How does a protein grip a surface made largely of loops, where greasy side chains lie among exposed backbone and charged groups? That is the problem posed by this site on auracyanin-A, a blue copper protein from Chloroflexus aurantiacus. Every structure and binding effect described here is computed by a predictive model, not measured.

The target sequence is: CGGGGSSGGSTGGGSGSGPVTIEIGSKGEELAFDKTELTVSAGQTVTIRFKNNSAVQQHNWILVKGGEAEAANIANAGLSAGPAANYLPADKSNIIAESPLANGNETVEVTFTAPAAGTYLYICTVPGHYPLMQGKLVVN

The starting minibinder, 83 residues long, is: DYYKMEFIRRVESPNGDYEELYEEAYRFARKLNGTDIEEYDKNVISFKVTRNGKDYIILAVFNYKEEEGVMYLFFYLLRKLEQ

This is the structural model for those sequences.
């Protein structure tokens, strides 16, 4: 008698924009994120797990509401805010999400609800980093 | 408050010599009579420059480009726009 087999089938499941964890880090010692574009769905619960891959630099991951002008103002105002304030201004109105400040080799996380569909900038606001260290969050 | 950041100059070390550029950053700060020198991790040095009674911040930013094998030193002038 020959062997039997059972056939497996995939069952249909709802596809959804359930919670997601996205890993992103610094690009070694370069002032850059190792990913320059991330994609999520509007309303999705998103956790960014940010790994600072430098032993000596500090970095953060800051999601900006608005465009390049808002990002530049946040980064530049953060210079006078200092490290105790995560290099961010007290006015958070154009900040959708902020990771903690990651010291060397640290992994930090931030969880947020993805905003309305659109393209958003994420930046590092540690002094001097943002002109080189930014990327896009595409929200569908 | 609004700020403006203006690029001043770039210096490079073709073989990624951080120490050479670190010395250049301090040499430039001293040439400009910079004060309040601060280091932010290994890759950013800031100092204050006063001209005509106004204070400016200069950021010296180190960036290693792995694909090129070159270390760059960027100088930016950061100034707060008056209201």
């Amino acid at each position: 008698c020959g062997g039997g087999g059972s056939s497996g089938g995939s069952t249909g499941g709802g596809s959804g924009s359930g919670p997601v964890t996205i890993e992103i880090g610094s690009k070694g010692e370069e002032l850059a994120f190792d990913k320059t574009e991330l994609t999520v769905s509007a309303g999705q619960t998103v956790t960014i797990r940010f790994k600072n891959n430098s032993a000596v630099q500090q970095h953060n991951w800051i999601l900006v509401k608005g465009g390049e002008a808002e990002a530049a103002n946040i980064a530049n105002a953060g210079l006078s805010a200092g490290p105790a304030a995560n290099y961010l201004p007290a006015d958070k109105s154009n900040i959708i999400a902020e990771s903690p400040l990651a010291n060397g080799n640290e992994t930090v996380e931030v969880t947020f609800t993805a905003p309305a569909a659109g393209t958003y900038l994420y930046i590092c606001t540690v002094p001097g980093h943002y002109p080189l260290m930014q990327g896009k969050l595409v929200v569908n | 408050d609004y700020y403006k950041m203006e690029f001043i100059r770039r210096v490079e070390s073709p073989n990624g010599d951080y120490e050479e550029l670190y010395e250049e950053a301090y040499r430039f700060a001293r040439k400009l009579n910079g004060t309040d020198i601060e280091e932010y991790d290994k890759n950013v040095i800031s100092f204050k420059v006063t001209r005509n009674g106004k204070d400016y911040i200069i950021l010296a930013v180190f960036n290693y480009k792995e694909e090129e094998g070159v270390m760059y030193l960027f100088f930016y002038l950061l100034r707060k726009l008056e209201q």

The target's loops present acidic E29 and E30, nonpolar L31, and a mostly nonpolar stretch from V126 to L132, while a helical region carries N73, N76 and L79. The binder meets them with its β-strands. Each variant is compared with the parent sequence, meaning the best design so far.

## A hydroxyl at position 74

What does F74Y do for the binder? It is predicted to improve binding and enters the parent sequence. Both rings rest against target L132 from the fifth strand, so the contacts do not reveal what the hydroxyl adds.

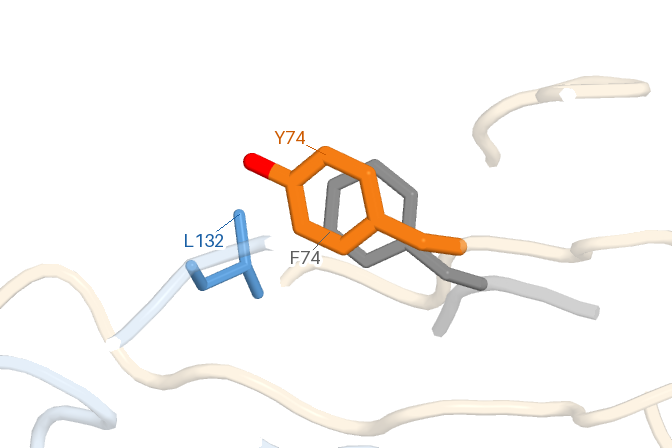
F74Y beside target L132, with the old side chain gray, the new one orange and the target's residues blue. Dashes in these pictures mark polar contacts in a single prediction; the text goes by what most predictions agree on, which may be fewer bonds.

## Histidine on the first strand

How does Y3H fare? Predicted binding is about the same, so tyrosine stays. Tyrosine lies against target N73 and N76, whereas histidine gives up N76 and hydrogen-bonds to N73. The gain and loss may cancel.

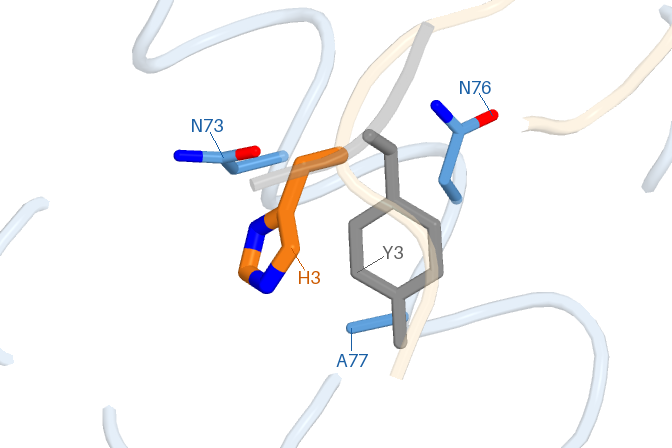
Y3H with target N73, N76 and A77.

## Methionine at position 64

Does Y64M, trading a ring for a flexible chain, matter? The score is essentially level, and the substitution is not kept. Tyrosine only grazes target E30, and methionine only grazes E29 and E30, suggesting that neither contributes much.

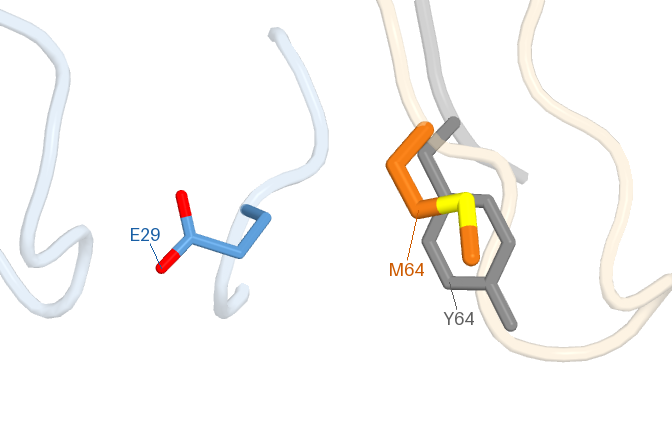
Y64M near target E29.

## A charge at position 59

What follows from L59D? This variant is predicted to bind slightly worse. The binder's leucine sits against target L79, which aspartate hardly reaches, and binder Y3 loses its contacts with the target helix. A carboxylate is probably a poor partner for that nonpolar side chain.

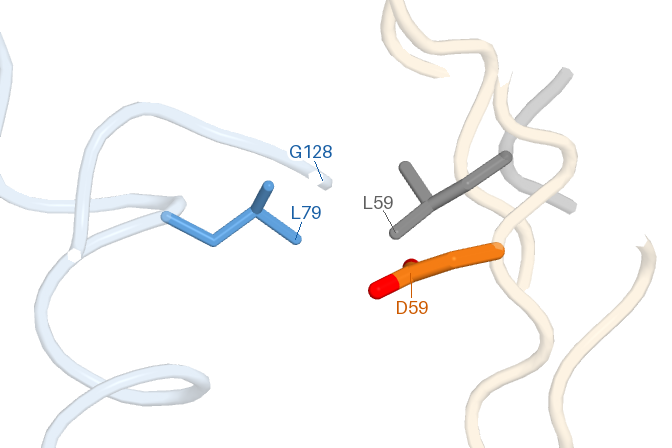
L59D with target L79 and G128.

## A ring at position 63

How does the interface respond to N63Y? The substitution is computed to be unfavorable. Asparagine hydrogen-bonds to the backbone of target L31 while nestling against L31 and L132. With tyrosine, the model cannot place the binder reliably, perhaps because the ring is too large to reproduce that fit.

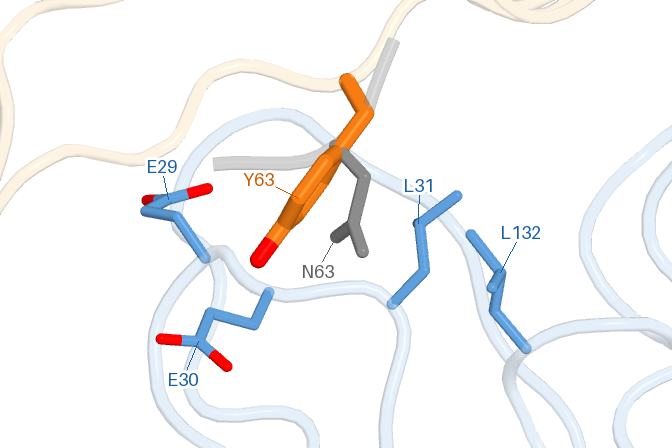
N63Y with target E29, E30, L31 and L132.

## An amide at position 74

What happens with Y74N? The result is a poorer predicted binder. Tyrosine leans on target L132, but the smaller, polar asparagine scarcely meets it, suggesting that the ring supplies useful nonpolar surface.

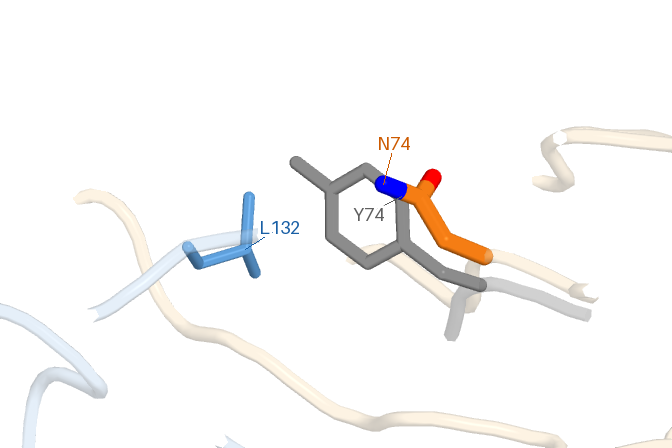
Y74N beside target L132.

## Methionine at position 76

Does Y76M shift the prediction? It makes little difference, and tyrosine is retained. Both side chains contact target P131, so flexible methionine can apparently stand in for the ring.

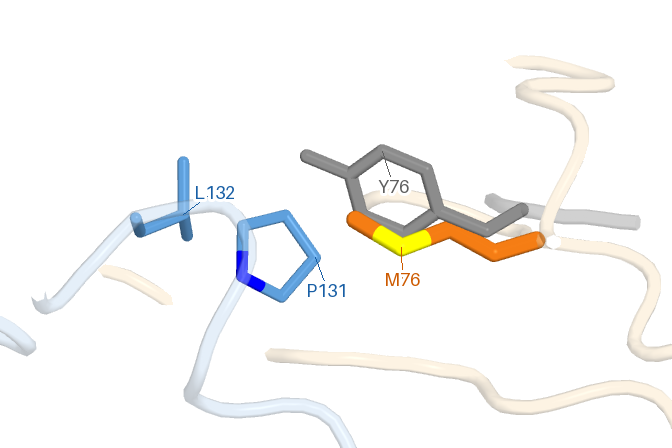
Y76M with target P131 and L132.

## Valine on the second strand

What does Y40V change? The variant is predicted to bind about as well and is set aside. Valine preserves tyrosine's contact with target P127, which seems not to require a large ring.

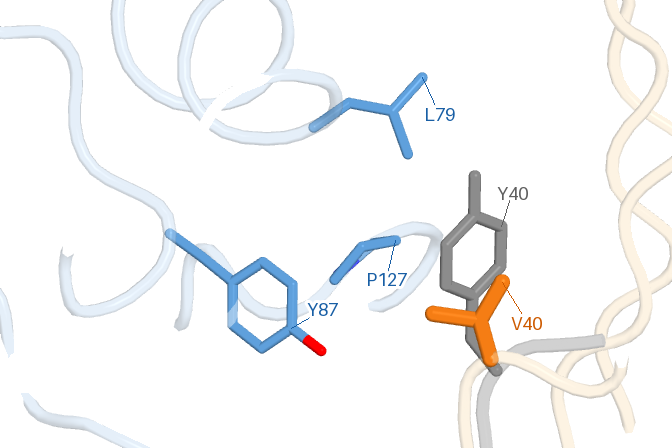
Y40V with target L79, Y87 and P127.

## Positions 38 and 43 together

How does E38K+N43F compare? It is slightly superior by the score, and both substitutions are carried forward. Binder position 38 has no consistent target contact before or after. Phenylalanine gives up asparagine's hydrogen bond to target Q57 without finding a lasting partner, while binder D1 gains a backbone hydrogen bond to target N73. The contacts offer no clear explanation, and neither substitution can be credited alone.

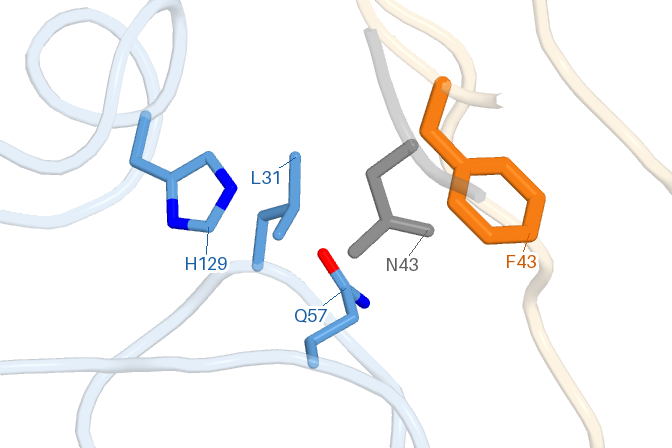
N43F with target L31, Q57 and H129.

## Serine at position 61

What is the effect of V61S? It is predicted to impair binding. Serine keeps valine's contact with target G128 and even adds a hydrogen bond to its backbone, while binder L59 loses touch with target L79. The new bond probably fails to repay the cost of stripping water from a hydroxyl and losing nonpolar surface.

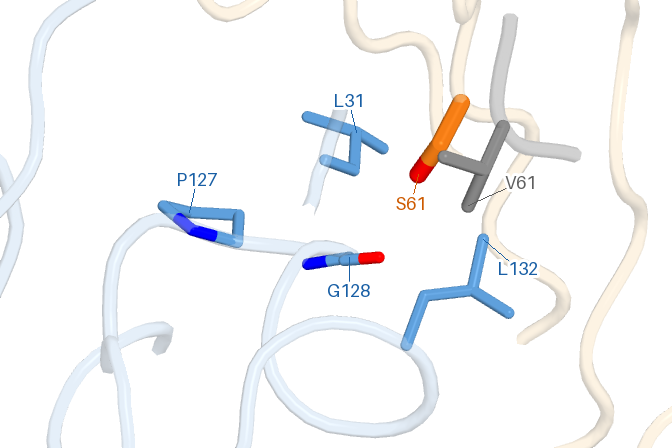
V61S with target L31, P127, G128 and L132.

## Leucine on the second strand

Does Y40L alter the picture? It is computed to be roughly neutral, so tyrosine remains. In this parent sequence tyrosine reaches target L79 and P127, and leucine keeps only L79. As with valine, the position appears tolerant of a different nonpolar shape.

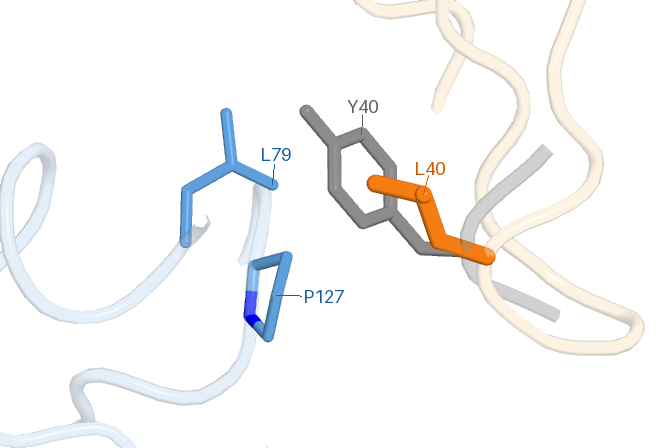
Y40L with target L79 and P127.

## Leucine at position 76

And Y76L? This variant is predicted to bind far worse. Tyrosine rests on target P131, but with leucine no dependable binding arrangement emerges. Since methionine is tolerated in an earlier parent sequence, the trouble may be leucine's branched shape more than the missing ring.

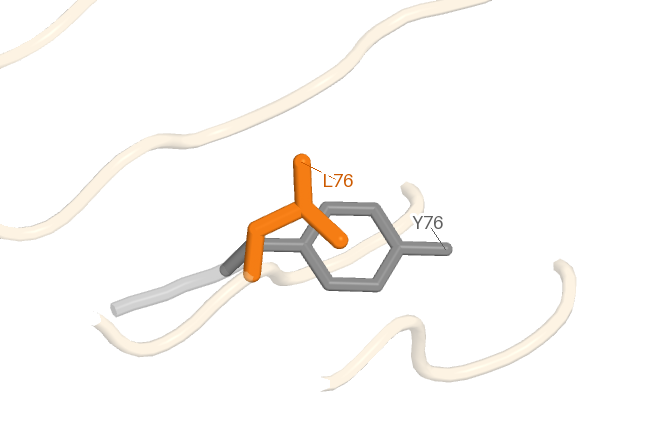
Y76L, with the old binder laid onto the new pose and no target residue close enough to draw.

## Position 74 revisited

What does the reversal Y74F do now? Predicted binding hardly moves, and tyrosine stays. Either ring contacts target L132. The hydroxyl's earlier advantage thus seems to depend on the surrounding sequence, with the ring the more consistent requirement.

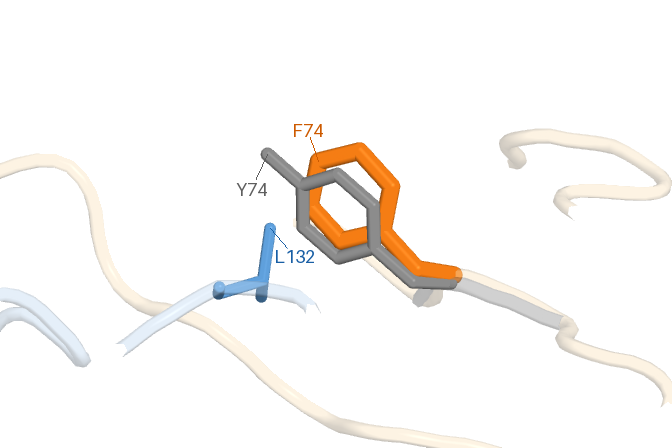
Y74F beside target L132.

## Arginine at position 62

Where does F62R lead? It gives a better predicted binder and joins the parent sequence. Both side chains merely brush target L31. Elsewhere, binder E66 gains a backbone hydrogen bond to target E30 and binder E67 forms a salt bridge with target K27, although binder L59 leaves target L79. The benefit may therefore be indirect, arising from how the nearby binder loop settles.

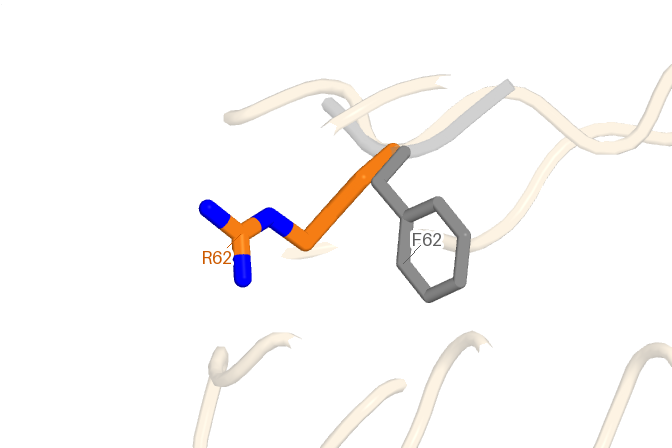
F62R, with no target residue close enough to draw.

## Phenylalanine at position 76

What comes of removing a hydroxyl with Y76F? The substitution is computed to be favorable and is kept. Both rings lie against target P131 and L132. With the partners unchanged, a plausible reading is that this nonpolar patch prefers a ring without a polar tip.

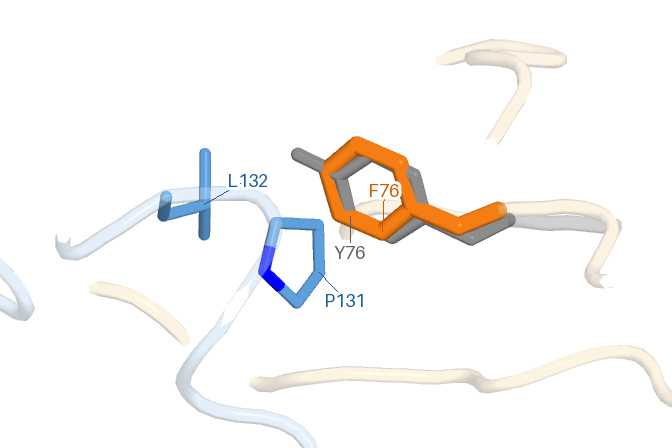
Y76F with target P131 and L132.

## An amide at position 66

How does E66N, in a binder loop, fare? It is far inferior by the score. Glutamate touches target K27 and G28, hydrogen-bonds to the backbone of E29 and makes a backbone hydrogen bond with E30. Asparagine holds none of these steadily, and binder F43 loses the contacts it now has with target V56 and Q57. Glutamate likely helps anchor the binder, though length and charge change together here.

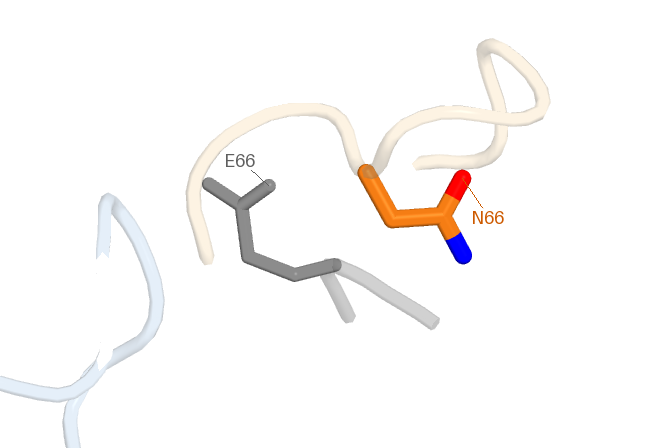
E66N, with the old binder laid onto the new pose and no target residue close enough to draw.

## Isoleucine at position 76

What about F76I? It is predicted to impair binding, so phenylalanine stays. Isoleucine still touches target P131 and L132, so the partners alone do not explain the loss. Together with leucine, it suggests that branched side chains fit here less well than a flat ring or pliable methionine.

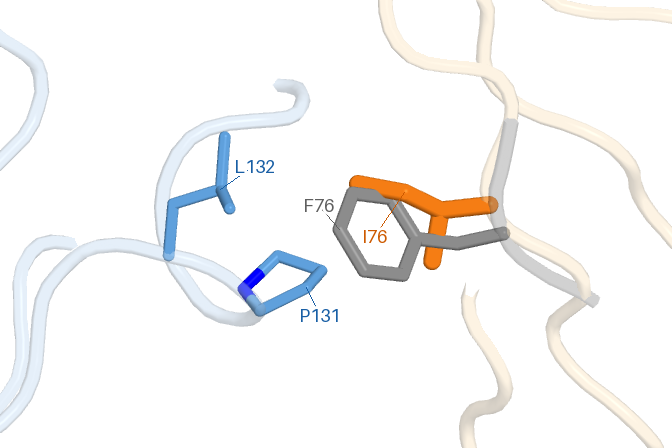
F76I with target P131 and L132.

## A ring at position 61

What does V61F bring? The variant is predicted to bind better, and the substitution is adopted. Valine contacts only target G128, whereas phenylalanine spans L31, G128, P131 and L132, probably filling space between the target's loops. Binder D41 and K42 also gain hydrogen bonds to target Y87 and Q58, respectively, while binder Y40 and F43 lose contacts.

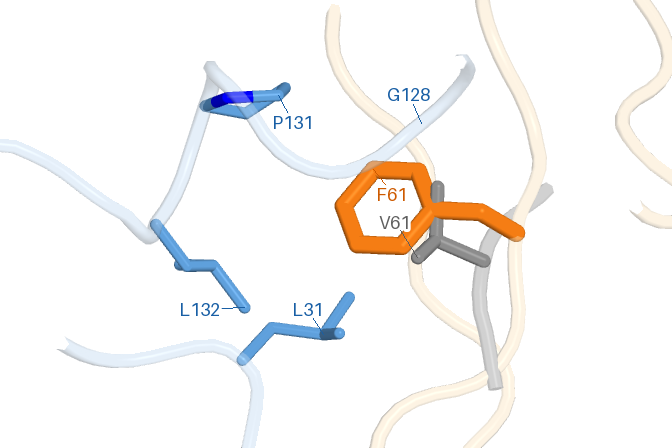
V61F with target L31, G128, P131 and L132.

## What the target asks of a binder

The best design carries E38K+N43F+V61F+F62R+F74Y+Y76F. It is predicted to bind far better than the start, with a confidently modelled interface.

Its sequence is: DYYKMEFIRRVESPNGDYEELYEEAYRFARKLNGTDIKEYDKFVISFKVTRNGKDYIILAFRNYKEEEGVMYLYFFLLRKLEQ

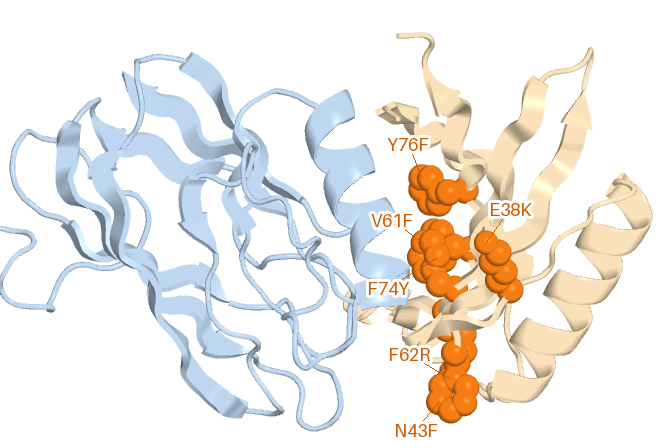
The final complex, with the target pale blue, the binder pale orange and side chains that differ from the start as orange spheres.

The predictions favor an aromatic cluster over the target's nonpolar loop residues: phenylalanine at binder position 61 across L31, G128, P131 and L132, phenylalanine at 76 against P131 and L132, and tyrosine or phenylalanine at 74 against L132. Beside it, they favor polar groups that engage the target's backbone, with binder N63 bonding to L31 and binder E66 to E29 and E30. Arginine is preferred to phenylalanine at binder position 62, perhaps indirectly, and leucine slightly to aspartate at 59, opposite target L79.

Binder positions 3, 40 and 64 tolerate the alternatives tried. The predictions argue against small polar residues at 61 or 74, branched aliphatic side chains at 76, a bulky ring at 63 and asparagine at 66.